Scientist: The target is a reverse transcriptase zinc-binding domain-containing protein from Endopterygota.

Target sequence: MAKDQGVRLTARAKEVLGRQARQTALQAWQRQLSDPNDTSGRRVAEAIHPCLAKWLDRGWGGVTFRMGQVLTGHGCFGEYLCRIGRELEPRCHHCGADQDTAQHTLEHCPAWADERRVLVQHIGRDLSLPVVMSSITESERSWREFASFCESVLSQKEAAERLREP

Starting minibinder: GNPGEAYIFALFMVDALLNGDDFFEDIEEWIKFLNEFLRDVSEEDRERLEKLFRKFIKVAEDSDDDEEAIEKALQEFMKYFLKVFER

Modelled complex:
């Protein structure tokens, strides 16, 4: 009989790693505040800052890599792909907007209106990142819906991008 | 590489490890994500960081609840990762 387990950390291992995660988060927050010339990552850092205690103290939900892509803008977004040399223009191939940023995808792009409608039902119509971060740290349901949005939309964007590659 | 972004990646990776259901099933996607943060880092440092990350994953997958071994491997990765961005 094959051993059927994904890797699962024990409660004690999670406690030890949780202390390390808290130290890392505090250092990240202090770094962002102490370097006025560092604007990279500021969008997500400023969104987390007001709810940092809740972010650290919740015992549910986990950042997926698709959530990480939306929160940082490091993913299948025209602006990012253009900046790193993988596309010639920062435009959105799905709706034609001049700038396909992570926030465009989350809040504005009409190509994802159906997926966004589901998210809006749980978070509300204001999808600015500070509001989204506040909502998903208050509610496990909102966290799961945001994660589901990110997974659905980013996997489709990535699949479309692969079809465009020669 | 940017120190602020490095700390953000570390925060997200540890959160996914502690609270996520799918972290280990999505390892190659996390490695790809890590490498996006390492684009401006020397190839030598990038290769070492990926090696340390894969070592941590292997220790976590192979350990029979050996929390000390898992913690040590994570600390090796985290320590080097943060040091590279603070240079």
């Amino acid at each position: 009989m094959a051993k059927d387990q994904g890797v699962r950390l024990t409660a004690r291992a999670k406690e030890v790693l949780g202390r390390q995660a808290r130290q890392t988060a505090l250092q990240a927050w202090q770094r962002q505040l102490s370097d006025p010339n560092d604007t990279s990552g500021r969008r997500v850092a400023e969104a987390i800052h007001p709810c940092l205690a809740k972010w650290l103290d919740r015992g549910w939900g986990g950042v997926t890599f698709r959530m990480g892509q939306v929160l940082t803008g490091h993913g299948c977004f025209g602006e990012y792909l253009c900046r790193i040399g993988r596309e010639l223009e920062p435009r959105c191939h799905h709706c034609g907007a001049d700038q396909d940023t992570a926030q465009h995808t989350l809040e504005h792009c009409p190509a994802w209106a159906d997926e966004r409608r589901v998210l809006v039902q749980h978070i509300g119509r204001d999808l600015s990142l500070p509001v989204v971060m506040s909502s998903i740290t208050e509610s496990e349901r909102s966290w799961r819906e945001f994660a589901s949005f990110c997974e659905s939309v980013l996997s489709q964007k990535e699949a479309a991008e692969r079809l465009r590659e020669p | 590489g940017n120190p602020g972004e490095a700390y953000i990646f570390a925060l997200f990776m540890v959160d996914a490890l502690l609270n996520g259901d799918d972290f280990f099933e999505d390892i190659e996607e996390w490695i790809k994500f890590l490498n996006e943060f390492l684009r401006d880092v020397s190839e030598e440092d990038r290769e070492r960081l990926e090696k340390l990350f894969r070592k941590f994953i292997k220790v976590a997958e192979d350990s029979d609840d050996d929390e000390e071994a898992i913690e040590k491997a994570l600390q090796e990765f985290m320590k080097y990762f943060l040091k590279v961005f603070e240079r």

Colleague: All structures and outcomes here are computed predictions, not laboratory measurements.

Scientist: The first trial is L11Y/D26L/R39M. Binder L11 touches target A25, R39 touches target I84, and D26 has no steady partner. What happens?

Colleague: Predicted affinity falls sharply. The binder has no reliable placement, so contacts can't identify the responsible mutation.

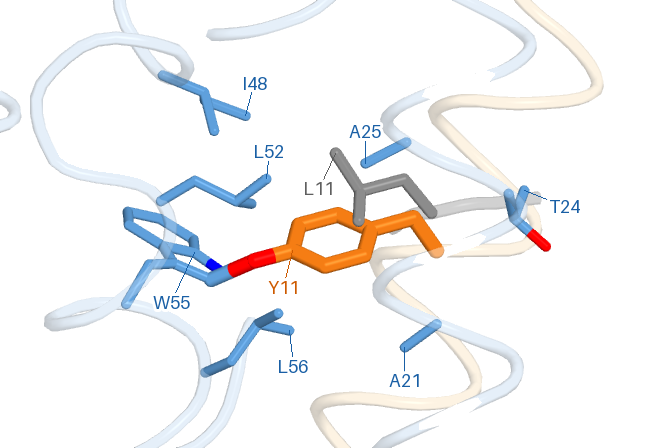
L11Y near target A25, W55 and L56, with the old side chain gray, the new one orange and target residues blue. Dashes in these pictures mark polar contacts in a single prediction; a bond that most other predictions lack is treated as absent in the text.

Scientist: What about E29I/D65E/M78Y? These positions meet target F65, T10 and, faintly, T24.

Colleague: It ranks far worse. Y78 settles against T24 and I29 keeps F65, but binder E36 and E67 lose hydrogen bonds to target Y80 and T10, which may outweigh the added packing.

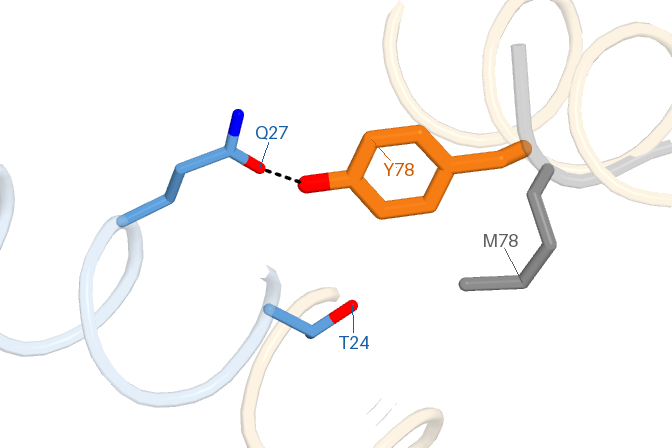
M78Y beside target T24 and Q27.

Scientist: Next is V14L/E25D. V14, in the binder's first helix, touches target A21, while E25 has no lasting contact.

Colleague: Predicted affinity rises, making this the best design so far. L14 reaches target Q20 as well as A21. D25 finds no steady partner, so the longer hydrophobic side chain is the likelier contributor, though it isn't tested alone.

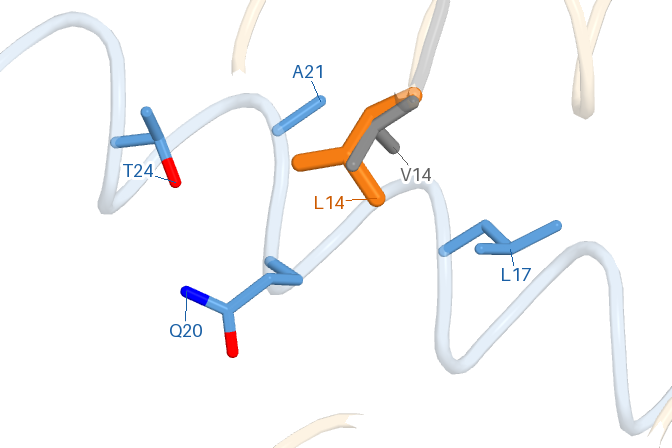
V14L beside target Q20 and A21.

Scientist: On that design, how does N19Q/E36N/L74Q fare? N19 touches target G59, E36 hydrogen-bonds to target Y80, and L74 rests on target L17.

Colleague: It is predicted to be very damaging, with no dependable complex. Making a hydrophobic contact polar at 74 could hurt, but three contacts change together.

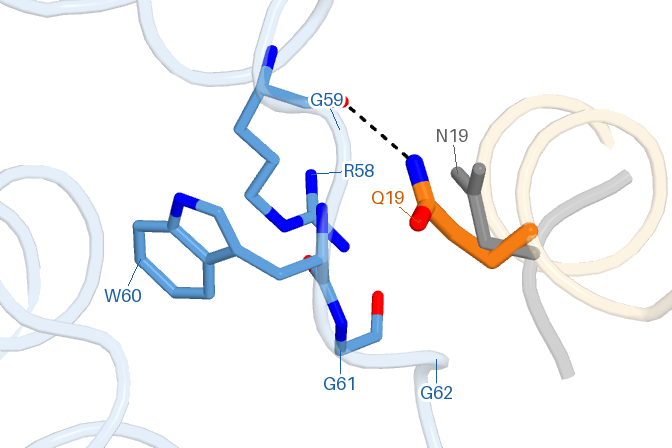
N19Q beside the target loop from R58 to G62.

Scientist: And E36W/I70M? That again replaces the partner of target Y80, while I70 makes no regular contact.

Colleague: This ranks much worse too, and its placement is uncertain. Tryptophan may be too bulky there, although I70M could contribute.

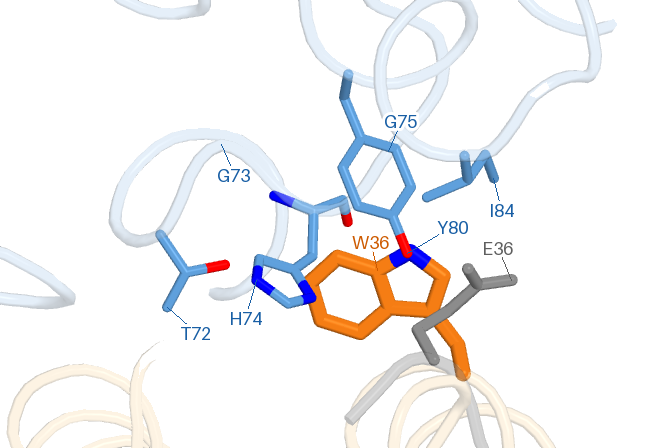
E36W laid onto the earlier design's pose, near target H74, Y80 and I84.

Scientist: Then comes N2S/G20N/E36S. Besides E36's bond to target Y80, N2 grazes target D38 and S40, and G20 grazes target G62.

Colleague: This is expected to enhance affinity greatly and becomes the best design so far. S2 hydrogen-bonds to D38, N20 to the backbone of target V63, and the backbone of S36 to target H74 and Y80. Compact polar residues seem to suit these target loops, though the credit can't be divided.

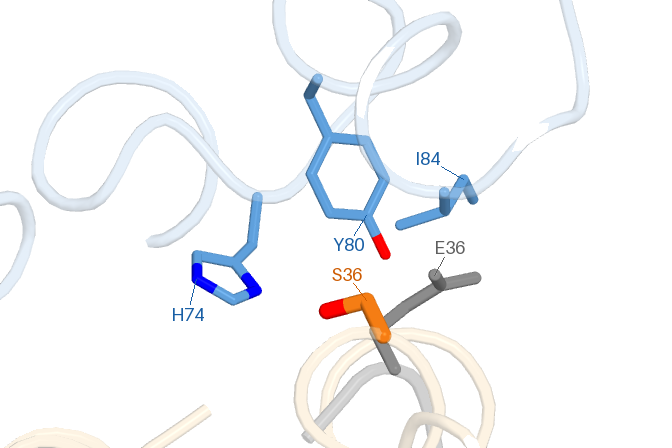
E36S near target H74, Y80 and I84.

Scientist: What does F12R/E67H do? F12 sits among target I48, W55, V63, G68, L71 and T72. E67 forms salt bridges with target R12 and R19.

Colleague: Predicted affinity drops steeply, and no convincing arrangement emerges. Putting a charge in a largely hydrophobic pocket is probably costly, as is removing the acid beside two arginines.

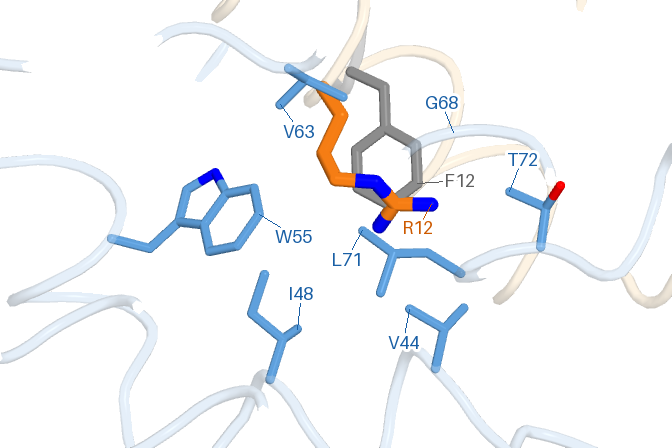
F12R amid target I48, W55, V63 and L71.

Scientist: How about Y7P/R39A/L82S? Y7 lies along target T24, Q27, A28 and R31. R39 hydrogen-bonds to target R83's backbone, near its like charge. L82 has no steady partner.

Colleague: The set is predicted to be tolerated, but isn't kept. P7 retains Q27 and A28, and A39 touches target I84. Relieved repulsion may offset the lost contacts.

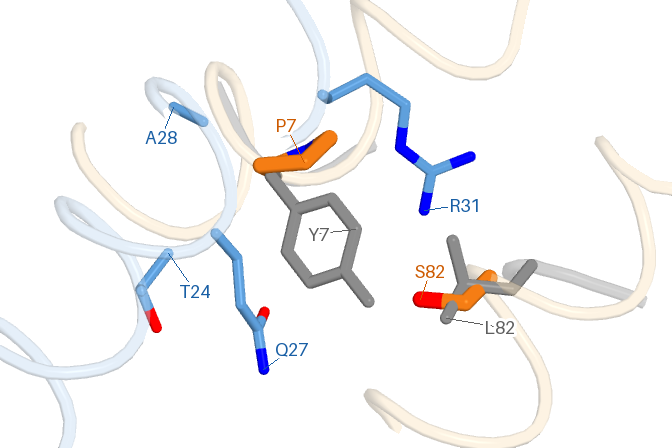
Y7P and L82S, shown with target T24, Q27, A28 and R31.

Scientist: Next, D25S/F37K. D25 brushes target A2 and K3, and F37 lies against target T72 and H74.

Colleague: That is expected to reduce affinity greatly. S25 has no stable contact, K37 only skims H74, and binder F12 loses target G68. A flexible, charged lysine probably replaces the ring poorly.

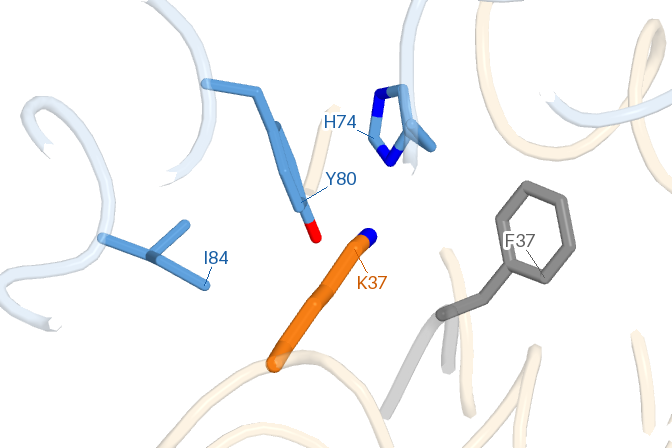
F37K near target H74, Y80 and I84, with the old binder laid onto the new pose.

Scientist: And Y7E/E29G, changing the tyrosine beside target R31 and the glutamate against target F65?

Colleague: Predicted affinity holds about level, so neither is adopted. E7 forms a salt bridge with R31, while G29 nearly loses F65. Neither original side chain seems essential.

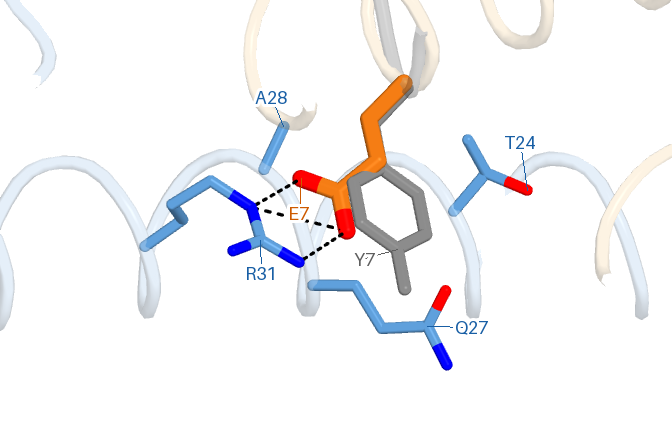
Y7E beside target Q27, A28 and R31.

Scientist: F12Y/F37Y adds a hydroxyl to both the pocket ring and the ring against target T72 and H74. What follows?

Colleague: It ranks far worse. Y12 loses target I48 and G68, and Y37 loses T72. These sites may lack room or partners for a hydroxyl, though either mutation could dominate.

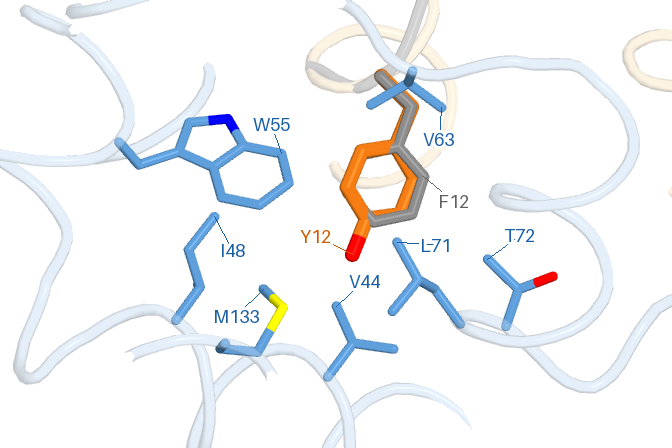
F12Y among target V44, I48, W55, V63, L71 and T72.

Scientist: What about G4L/L11F/R39A? G4 has only glancing contact with target R31, Q32 and D38. L11 touches target A25, and R39 sits by target R83.

Colleague: It is predicted to be advantageous, giving a new best design so far. L4 nestles among target A28, Q32, L33, G41, R42 and A45. F11 adds target W29, W55 and L56, and A39 meets target I84. R39A also appeared in a neutral trial, so filling space at 4 and 11 is the likelier explanation.

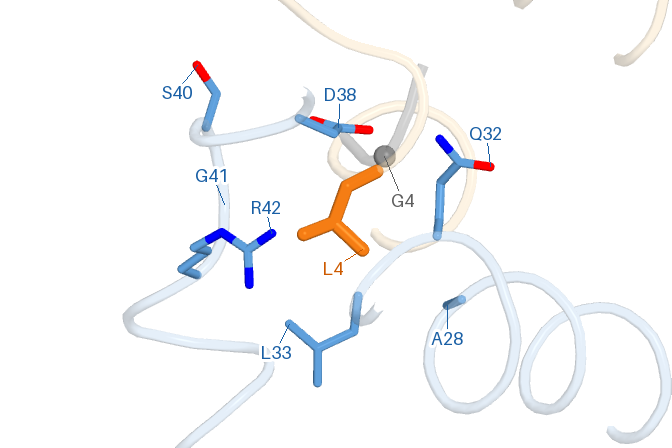
G4L among target A28, Q32, L33, G41 and R42.

Scientist: From there, D15E/L18M/A39D? D15 forms a salt bridge with target R58 and hydrogen-bonds to target W55 and the V63 backbone. L18 touches target K14 and L17, and A39 touches I84.

Colleague: Predicted affinity is essentially unchanged, and the set isn't retained. E15 keeps the R58 and W55 bonds but loses the backbone one, M18 trades K14 for target G18, and D39 still meets I84. Preserving the chemistry at 15 and 18 apparently suffices.

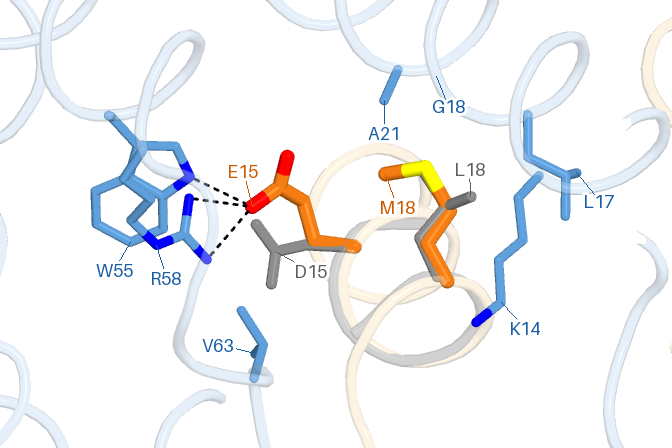
D15E and L18M near target K14, L17, W55, R58 and V63.

Scientist: Now F11K/F33L/F37I. F11 touches target A25, W29, W55 and L56. F33 covers target G68 and Q69, and F37 meets T72 and H74.

Colleague: Predicted affinity falls a long way. L33 and I37 keep those partners, but K11 loses W55 and L56, and binder L4 loses some packing. Lysine in a hydrophobic site is a plausible cause, although three rings disappear at once.

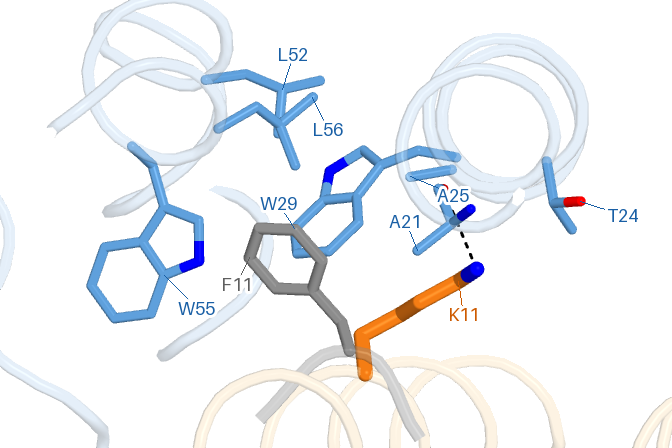
F11K near target A25, W29, W55 and L56.

Scientist: What of L14Y/E29F/K32W? L14 touches target Q20 and A21. E29 touches target F65, and E29 and K32 sit near like charges, target E158 and R162.

Colleague: It ranks worse. Y14 adds target T24, F29 keeps F65, and W32 reaches target F65, Q69 and H74. The contacts don't readily explain the decline, but more contact evidently needn't improve the prediction.

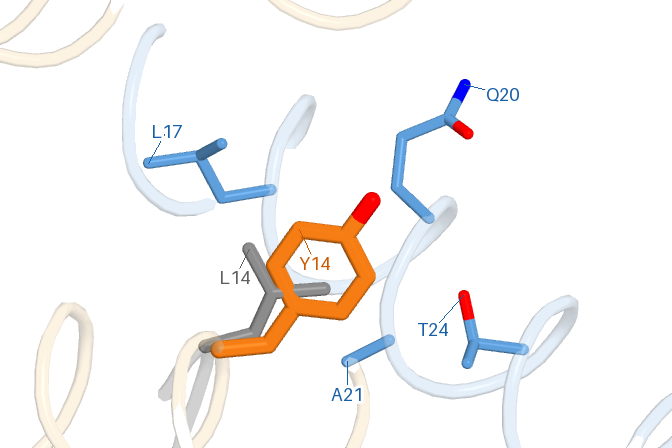
L14Y beside target Q20, A21 and T24.

Scientist: And L14I/E67D, at the contact with target Q20 and A21 and the salt bridges to target R12 and R19?

Colleague: Both together are predicted to be tolerated, without displacing the best design so far. I14 keeps its partners and adds target L17, while D67 preserves both bridges. Charge probably matters more than length at 67.

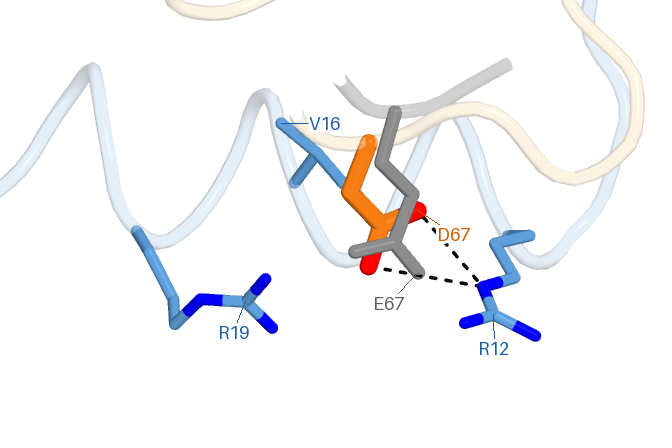
E67D beside target R12, V16 and R19.

Scientist: Which design is best overall?

Colleague: The one carrying N2S/G4L/L11F/V14L/G20N/E25D/E36S/R39A, which ranks far better than the start and has a confidently predicted interface.

Final sequence: GSPLEAYIFAFFMLDALLNNDDFFDDIEEWIKFLNSFLADVSEEDRERLEKLFRKFIKVAEDSDDDEEAIEKALQEFMKYFLKVFER

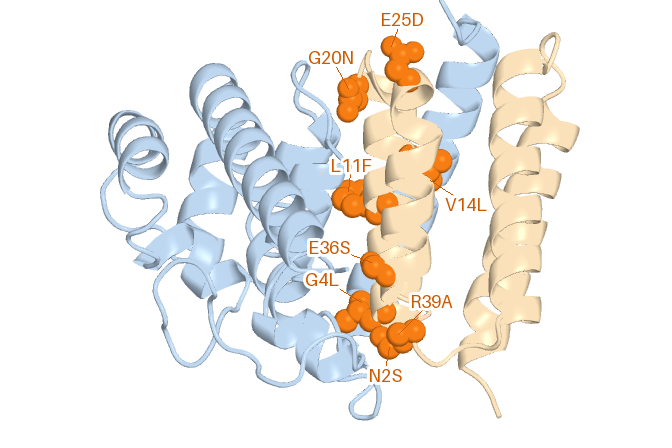
The final complex, with the target pale blue, the binder pale orange and side chains that differ from the start as orange spheres.

Scientist: So what does this target want from a binder?

Colleague: Mutations came in groups, so single-position preferences are inferences. The predictions favor a hydrophobic face on the binder's first helix: leucine at 4, phenylalanines at 11 and 12 around target W55, and leucine or isoleucine at 14. They also favor phenylalanine at 37, against target T72 and H74.

Around that core, they favor acids at binder 15 and 67, facing target R58 and the R12 and R19 pair, and compact polar residues at 2, 20 and 36 for hydrogen bonds to target loops. Binder positions 7 and 39 look permissive. The predictions argue against positive charges or added hydroxyls at binder 11, 12 and 37, and against extra aromatic bulk at 14, 29, 32 and 36.